Mutating a nanobody against a bacterial HTH arsR-type domain-containing protein

Starting nanobody: EVQLVESGGGLVQAGGSLRLSCAASGRTSGLYSMGWFRQAPGKERTFVARIGWTTGSTYYADSVKGRFTISRDNAKNTVYLQMNSLKPEDTAIYYCAAPVYTDSSGYRDYWGQGTQVTVSS

Target protein: MIAQYEKLFKALGDKSRLRILKMLELRPMCVCEIRYILKLSQPTVSGHLKILKEAGLVKDKKNGLWVTYSIKKDRLNNGVLNILKNLEKDSQIRKDLKLVESISREIVSRL

Folding the sequences together gives this model.
Amino acid sequence: MIAQYEKLFKALGDKSRLRILKMLELRPMCVCEIRYILKLSQPTVSGHLKILKEAGLVKDKKNGLWVTYSIKKDRLNNGVLNILKNLEKDSQIRKDLKLVESISREIVSRL
Amino acid sequence: EVQLVESGGGLVQAGGSLRLSCAASGRTSGLYSMGWFRQAPGKERTFVARIGWTTGSTYYADSVKGRFTISRDNAKNTVYLQMNSLKPEDTAIYYCAAPVYTDSSGYRDYWGQGTQVTVSS
């Protein structure tokens, strides 16, 4: 129990991972979309996603040609999302979310 | 799977208001958010507003911020778009959209048929 909570809070202690969680609150995303918005390398983004997955915050599945990440829906994670709600006001988060609404998975997978 | 039905469109004078509704039915347990997009004649479909299903966090396109308000009623699986201070530039077909993720089918976007909003000057 306590080790699980330690892993959870450590996973939340990173700007990139907080940005990923806020984006995934809107919809599932592939690694290609996440790296496009964060402007980070694929290994770096995959590392962040592994940390989030091991903390029980996200899950992944093949969705056609892409591996798609989504928030793992449960009571604990709903509580985490509520703690993070005010991040919707953050200027970087708002920039990220604008891109989430404007990008195409098909287009960004070619970049 | 998931069906989205928009309602509330119509003709309104500039400066007026309209309220759109989008009801989701079917397998709605996988909803992440619901939102509105619009398409003006001869233009690409563009984002208007979205509301997160879990927290109710809201996100707006810059062109509508301060004038439009998105809200939800989770018990009815319905989202609303209150459109105030309408301008002729808001004239478009408004589409409801919902991303859904399930373990069996993965990620899919669902779209409604659209509802026409016309703002006369």

The starting design rests CDR1 near target Leu26 and Lys73, CDR2 against helices bearing Glu25, Glu88 and Glu101, and CDR3 beside target Arg27, Pro28 and Lys61. Numbering is sequential along each chain, not by an antibody scheme, and mutations always belong to the binder. All structures and outcomes here are computed, not measured.

1. Problem: Binder Tyr32 touches target Pro28, Ser70, Ile71 and Lys73, and binder Pro99 meets target Arg27. Do p.Tyr32His and p.Pro99Trp change the hold? Solution: Yes, the predicted hold is far weaker, with no reliable pose. Either the smaller ring or the bulky tryptophan could be responsible.

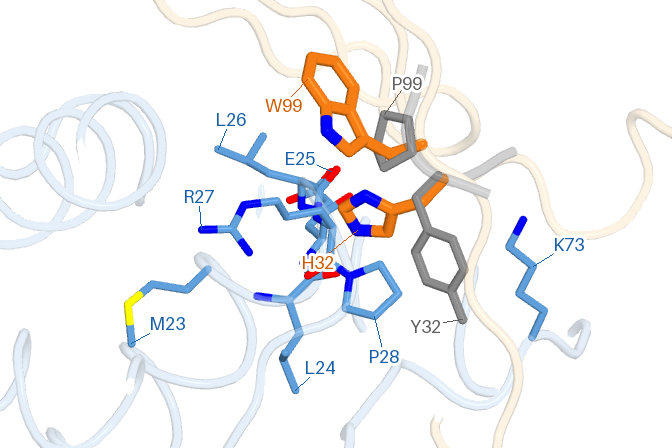
Mutations p.Tyr32His and p.Pro99Trp are overlaid on the earlier pose, with old side chains gray, new ones orange, and target residues, including Arg27, Pro28 and Lys73, blue. Dashes in these pictures mark polar contacts in a single prediction; the text follows the consensus of the predictions, so the two can differ.

2. Problem: Binder Gly52 has no steady partner, and binder Thr102 grazes target Lys61. Do p.Gly52Ala and p.Thr102Asp improve binding? Solution: Yes, predicted binding rises greatly, and this becomes the current lead. Ala52 packs against target Glu25, Asp102 remains peripheral, and binder Ser57 and Tyr59 gain packing on target Glu88. The added methyl may fill a gap, though neither mutation is tested alone.

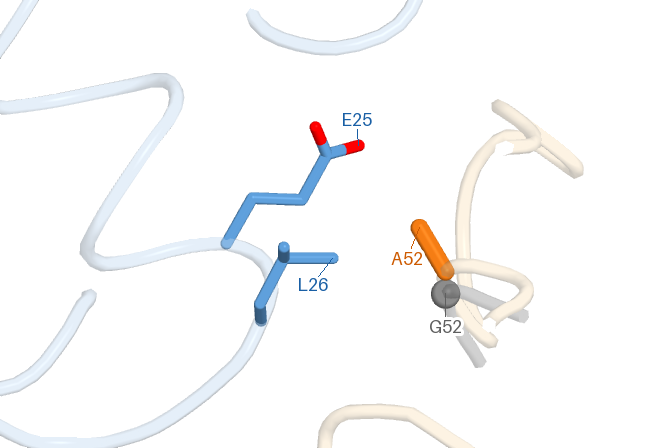
Mutation p.Gly52Ala appears beside target Glu25 and Leu26.

3. Problem: Binder Tyr59 lies against target Leu26, Glu88 and Leu97. True or false: p.Tyr59Glu favors binding. Solution: False; it strongly disfavors predicted binding, leaving no dependable pose. Glutamate probably sacrifices ring packing on the leucines while bringing negative charge near target Glu88.

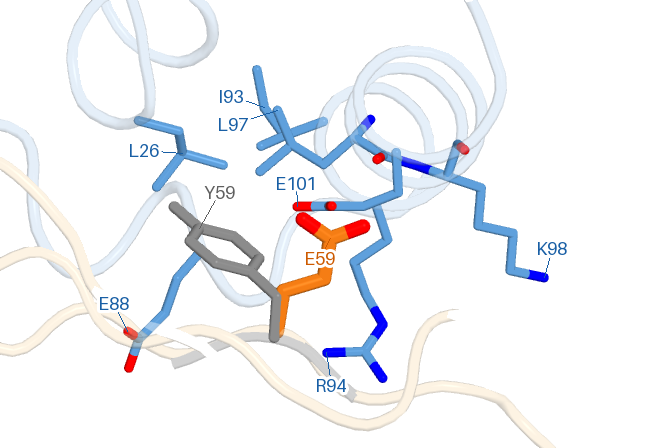
Mutation p.Tyr59Glu is overlaid on the earlier pose near target Leu26, Glu88 and Leu97.

4. Problem: Binder Arg50 forms a salt bridge with target Glu101 and, like binder Tyr59, touches target Leu26. Do p.Arg50Leu and p.Tyr59Arg alter the hold? Solution: Yes, the modelled hold weakens greatly. Leu50 keeps target Leu26, while Arg59 takes over the salt bridge but loses target Leu26 and Glu88. Relocating the charge apparently cannot replace the original arrangement.

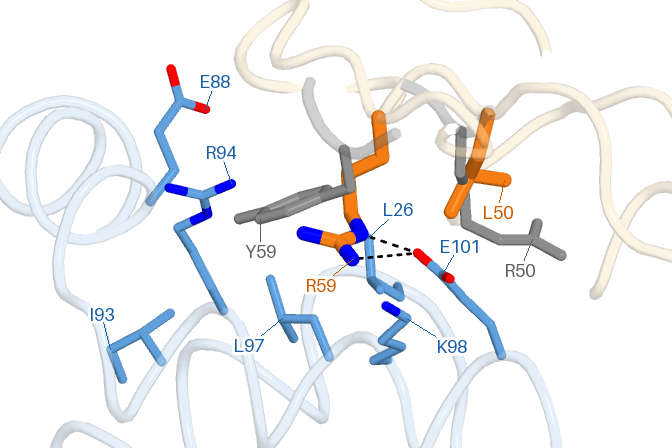
Mutations p.Arg50Leu and p.Tyr59Arg appear with target Leu26, Leu97 and Glu101.

5. Problem: Binder Gly30 brushes target Lys73, binder Leu31 hydrogen-bonds to it through the backbone, and binder Tyr59 covers the target leucines. Do p.Gly30His, p.Leu31Lys and p.Tyr59Lys improve binding? Solution: No, predicted binding is far worse, with no convincing pose. Losing Tyr59 is a plausible cause, given variant 3.

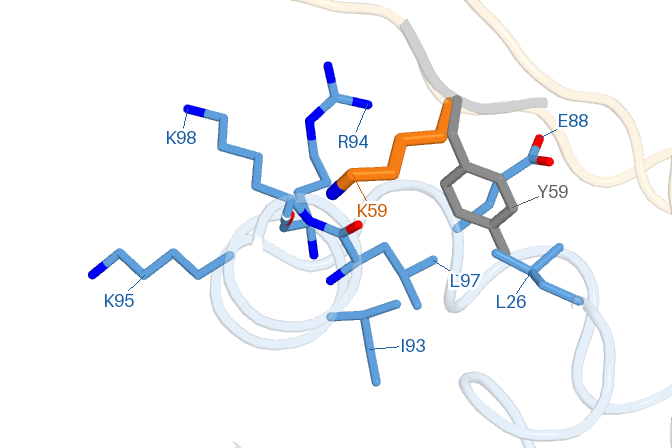
Mutation p.Tyr59Lys is overlaid on the earlier pose near target Leu26, Glu88 and Leu97.

6. Problem: Binder Tyr32, Tyr101 and Tyr107 surround target Pro28, with Tyr101 also touching target Lys59 and Lys61. True or false: p.Tyr32Trp, p.Tyr101Glu and p.Tyr107His together favor binding. Solution: True; predicted binding improves, making this the current lead. Trp32 packs against target Ile71, replacing a hydrogen bond, and His107 retains its predecessor's packing. Binder Glu101 forms a salt bridge with target Lys59, while binder Asp103 shifts its bridge to target Lys61. Charge pairing or broader packing may explain the gain.

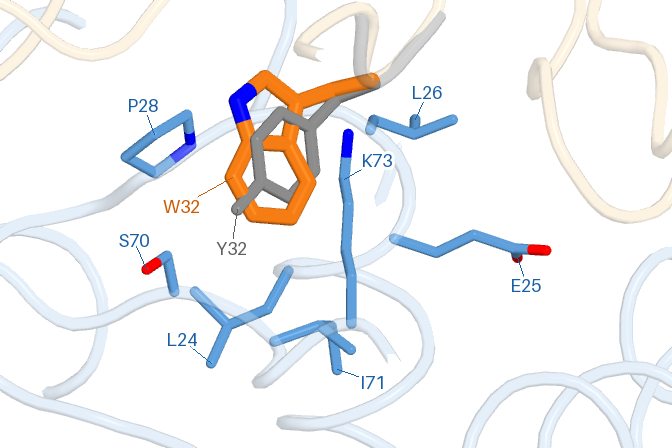
Mutation p.Tyr32Trp appears with target Pro28, Ser70, Ile71 and Lys73.

7. Problem: Binder Trp32 spans target Pro28 and Ile71, binder Ser33 hydrogen-bonds to target Leu26's backbone, and binder Asp109 has no steady partner. Do p.Trp32Phe, p.Ser33Thr and p.Asp109Trp change the hold? Solution: Yes, the predicted hold drops sharply. Phe32 loses target Ile71, Thr33 keeps the bond, Trp109 reaches target Arg27, and CDR2 sheds contacts. Added bulk at 33 or 109 may displace the binder.

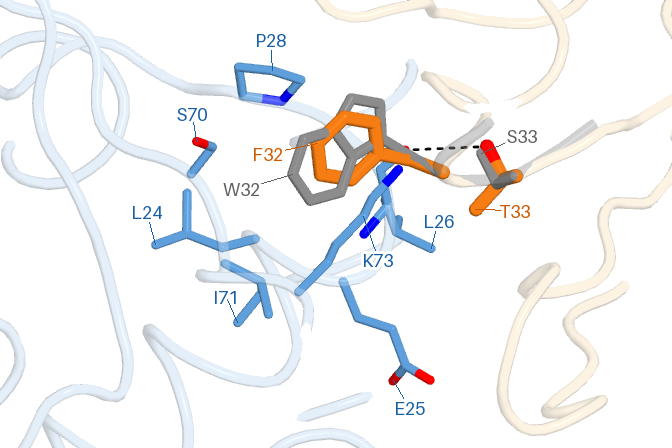
Mutations p.Trp32Phe and p.Ser33Thr appear with target Leu26, Pro28 and Ile71.

8. Problem: Binder Ser33 bonds to target Leu26, while binder Asp102 and Gly106 skim target Asn63. Do p.Ser33Arg, p.Asp102Gly and p.Gly106Pro improve binding? Solution: No, computed binding is far worse, and the pose is uncertain. Arginine may be too large for serine's place, though its effect is not isolated.

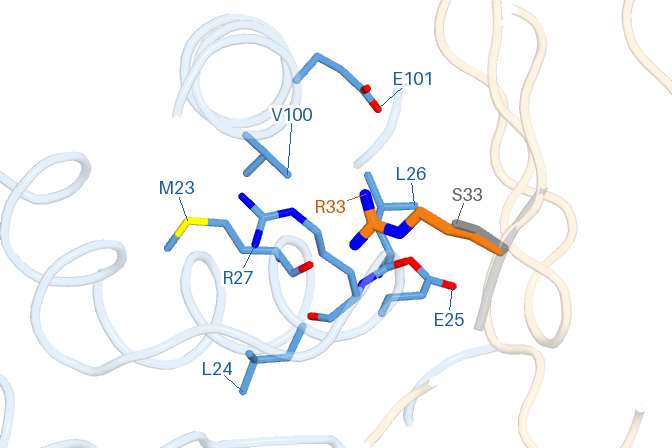
Mutation p.Ser33Arg is overlaid on the earlier pose near target Glu25, Leu26 and Arg27.

9. Problem: Binder Ser105's backbone bonds to target Arg105, and binder His107 rests on target Arg27 and Pro28. True or false: p.Ser105Val with p.His107Tyr favors binding. Solution: False; predicted binding is essentially unaffected, and the current lead stays. Tyr107 adds a hydrogen bond to target Arg27, but the preserved backbone bond and ring packing probably matter more.

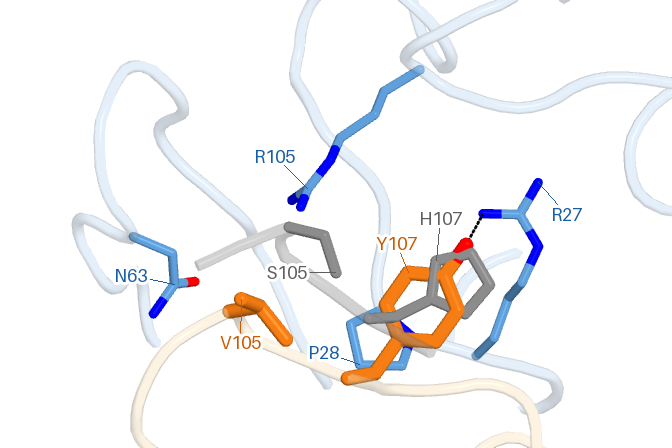
Mutations p.Ser105Val and p.His107Tyr appear with target Arg27, Pro28 and Arg105.

10. Problem: Binder Leu31, Gly56 and Ser57 hydrogen-bond to target Lys73, Lys85 and Lys22, respectively. Do p.Leu31Arg, p.Gly56Asp and p.Ser57Lys alter the hold? Solution: Yes, the expected hold is far weaker, without a trustworthy pose. New positive charges may repel the target lysines, or losing glycine may strain CDR2.

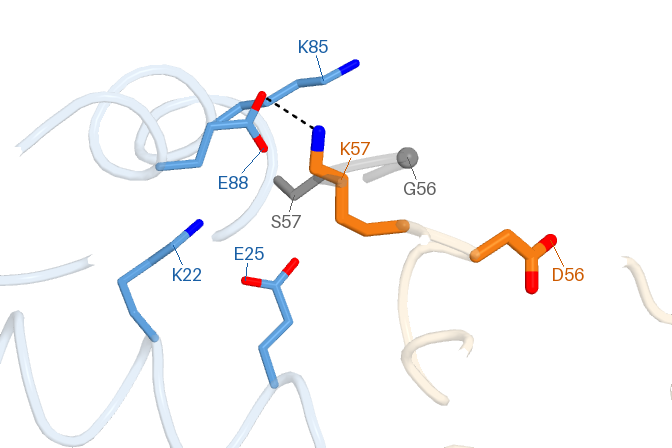
Mutations p.Gly56Asp and p.Ser57Lys appear with target Lys22, Lys85 and Glu88.

11. Problem: Binder Trp32 contacts target Arg27, Pro28, Ser70, Ile71 and Lys73. Does p.Trp32Phe alone improve binding? Solution: No, predicted binding stays about the same, and tryptophan remains. Phe32 keeps all those partners except Ile71, so its ring seems sufficient. This points toward the other mutations in variant 7.

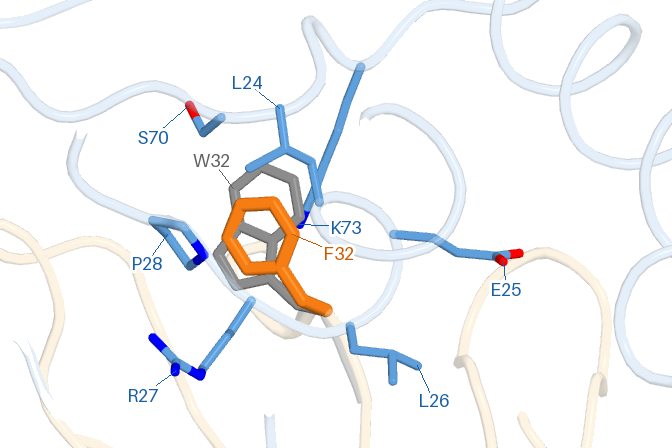
Mutation p.Trp32Phe appears with target Arg27, Pro28, Ser70 and Lys73.

12. Problem: Binder Thr55 hydrogen-bonds to target Glu25 and packs against target Glu25, Leu81 and Asn82. True or false: p.Thr55Ser favors binding. Solution: True; predicted binding improves, and this becomes the current lead. Ser55 keeps the bond and nestles against target Leu81 and Lys85. Binder Thr54 now reaches target Leu81, and binder Ser57 bonds to target Lys85's backbone. Removing a methyl probably lets the loop settle more snugly.

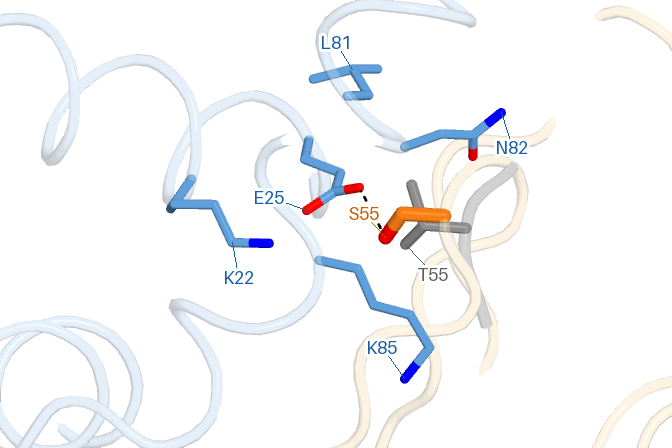
Mutation p.Thr55Ser appears with target Glu25, Leu81 and Lys85.

13. Problem: Binder Trp32 and His107 flank target Arg27 and Pro28, while binder Gly106 grazes target Thr68. Do p.Trp32Phe, p.Gly106Pro and p.His107Tyr change the hold? Solution: Not really; the modelled hold is similar, and none is kept. Both rings still contact that target loop, and Pro106 meets target Asn63 and Thr68. Proline seems tolerated, making it a less likely culprit in variant 8.

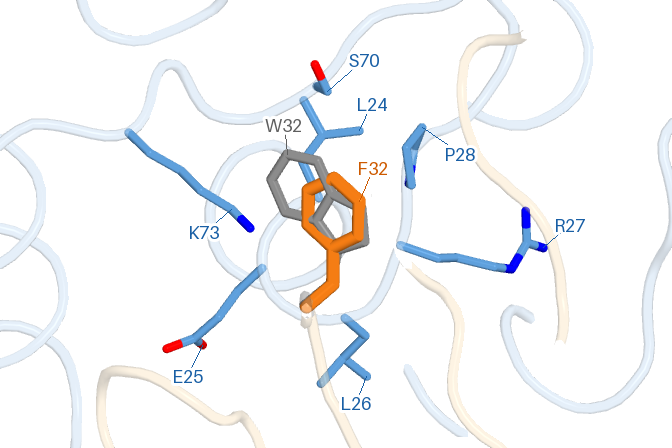
Mutation p.Trp32Phe appears beside target Arg27, Pro28 and Lys73.

14. Problem: Binder Ser33 hydrogen-bonds to target Leu26, and binder Ser57 to target Lys22 and Lys85. Do p.Ser33Ala and p.Ser57Leu improve binding? Solution: No, predicted binding falls steeply. Ala33 still touches target Leu26 and Leu57 meets target Glu88 and Leu97, but the hydrogen bonds vanish, and binder Tyr59 leaves target Leu26 and Glu88. Both lost hydroxyls and crowding could contribute.

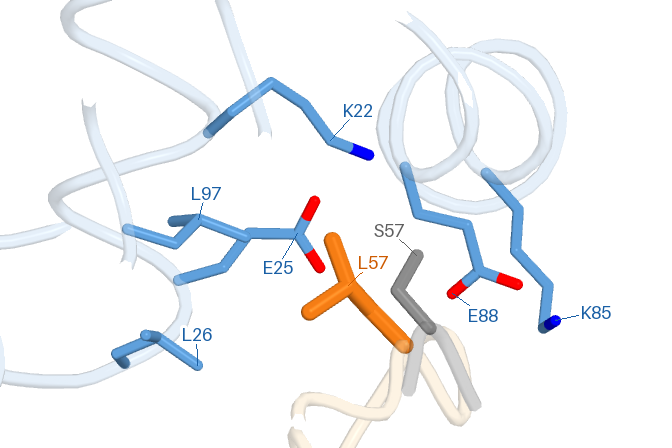
Mutation p.Ser57Leu appears with target Lys22, Glu88 and Leu97.

15. Problem: Binder Gly30's backbone bonds to target Lys73. True or false: p.Gly30Lys favors binding. Solution: False; computed binding hardly changes, and glycine stays. Lys30 only brushes target Lys73, suggesting that the bond is dispensable.

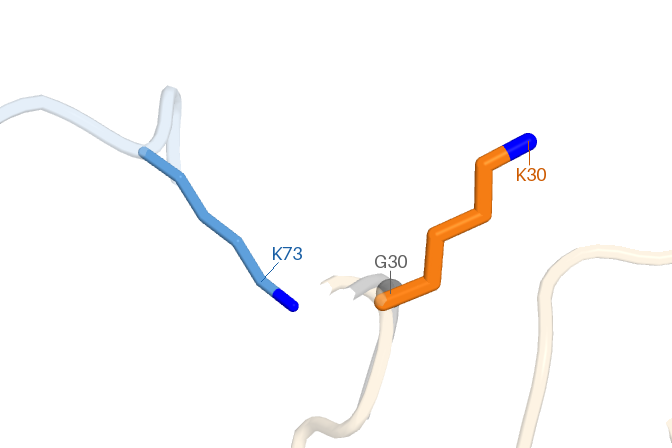
Mutation p.Gly30Lys appears beside target Lys73.

16. Problem: Binder Ala52 sits against target Glu25, and binder Gly106 skims target Pro28, Thr68 and Arg105. Do p.Ala52Asn and p.Gly106Arg alter the hold? Solution: Yes, the predicted hold is far weaker, and no reliable pose emerges. Asparagine may overfill a tight space, or the new arginine may repel target Arg105.

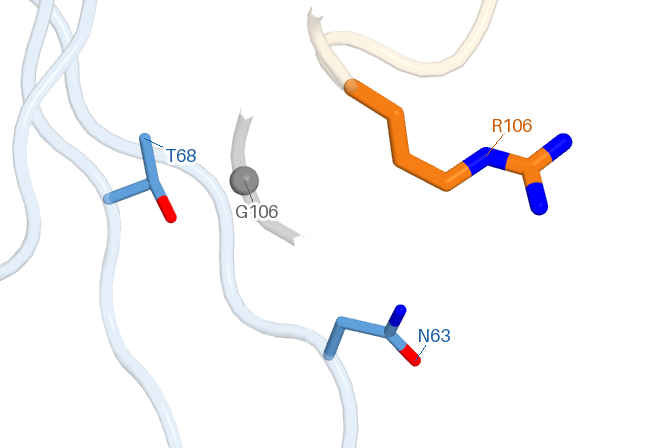
Mutation p.Gly106Arg is overlaid on the earlier pose near target Asn63 and Thr68.

17. Problem: Binder Thr58's backbone bonds to target Glu88. Does p.Thr58Asn improve binding? Solution: No, predicted binding is about the same, and threonine stays. Asn58 makes the same backbone bond, so the side chain probably matters little.

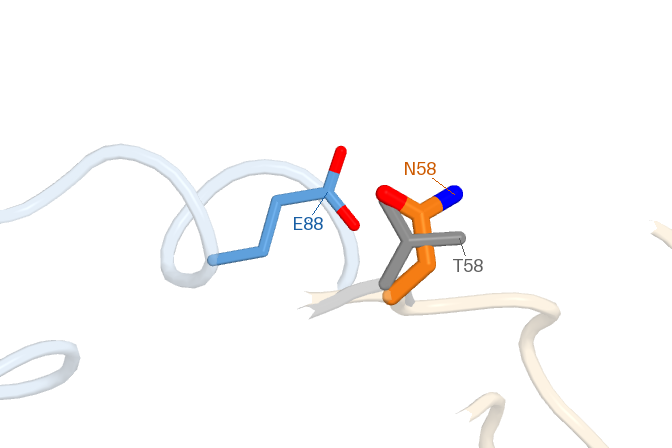
Mutation p.Thr58Asn appears beside target Glu88.

The best design is variant 12, predicted to bind far better than the start, with a confidently modelled interface. It carries p.Tyr32Trp, p.Gly52Ala, p.Thr55Ser, p.Tyr101Glu, p.Thr102Asp and p.Tyr107His.

Final sequence: EVQLVESGGGLVQAGGSLRLSCAASGRTSGLWSMGWFRQAPGKERTFVARIAWTSGSTYYADSVKGRFTISRDNAKNTVYLQMNSLKPEDTAIYYCAAPVEDDSSGHRDYWGQGTQVTVSS

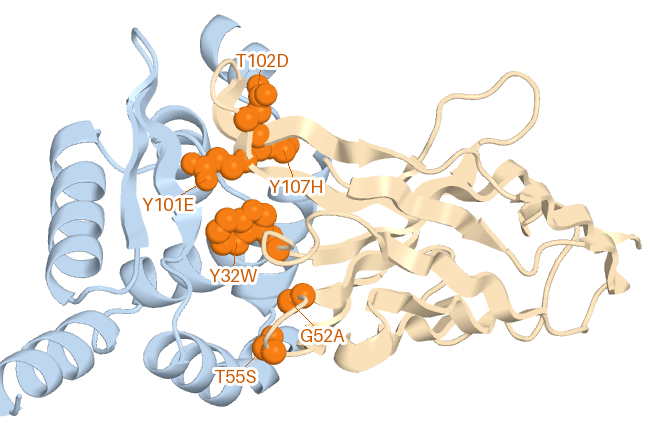
The final complex shows the target in pale blue, the binder in pale orange, and side chains that differ from the start as orange spheres.

For this target, the predictions favor aromatic rings at binder positions 32 (tryptophan or phenylalanine) and 107 (histidine or tyrosine) around target Arg27 and Pro28, plus binder Tyr59 over target Leu26 and Leu97. They favor small binder residues near target Glu25 and Leu26: alanine at 52 and hydrogen-bonding serines at 33, 55 and 57, although only position 55 is tested alone. The best model also pairs binder Arg50, Asp62 and Asp103 with target Glu101, Lys98 and Lys61, respectively. Binder positions 30, 58 and 105, which bond through the backbone, appear more forgiving. The predictions argue against a charged replacement for Tyr59 and, less certainly because the mutations come in groups, against extra bulk at 33, 52 or 57.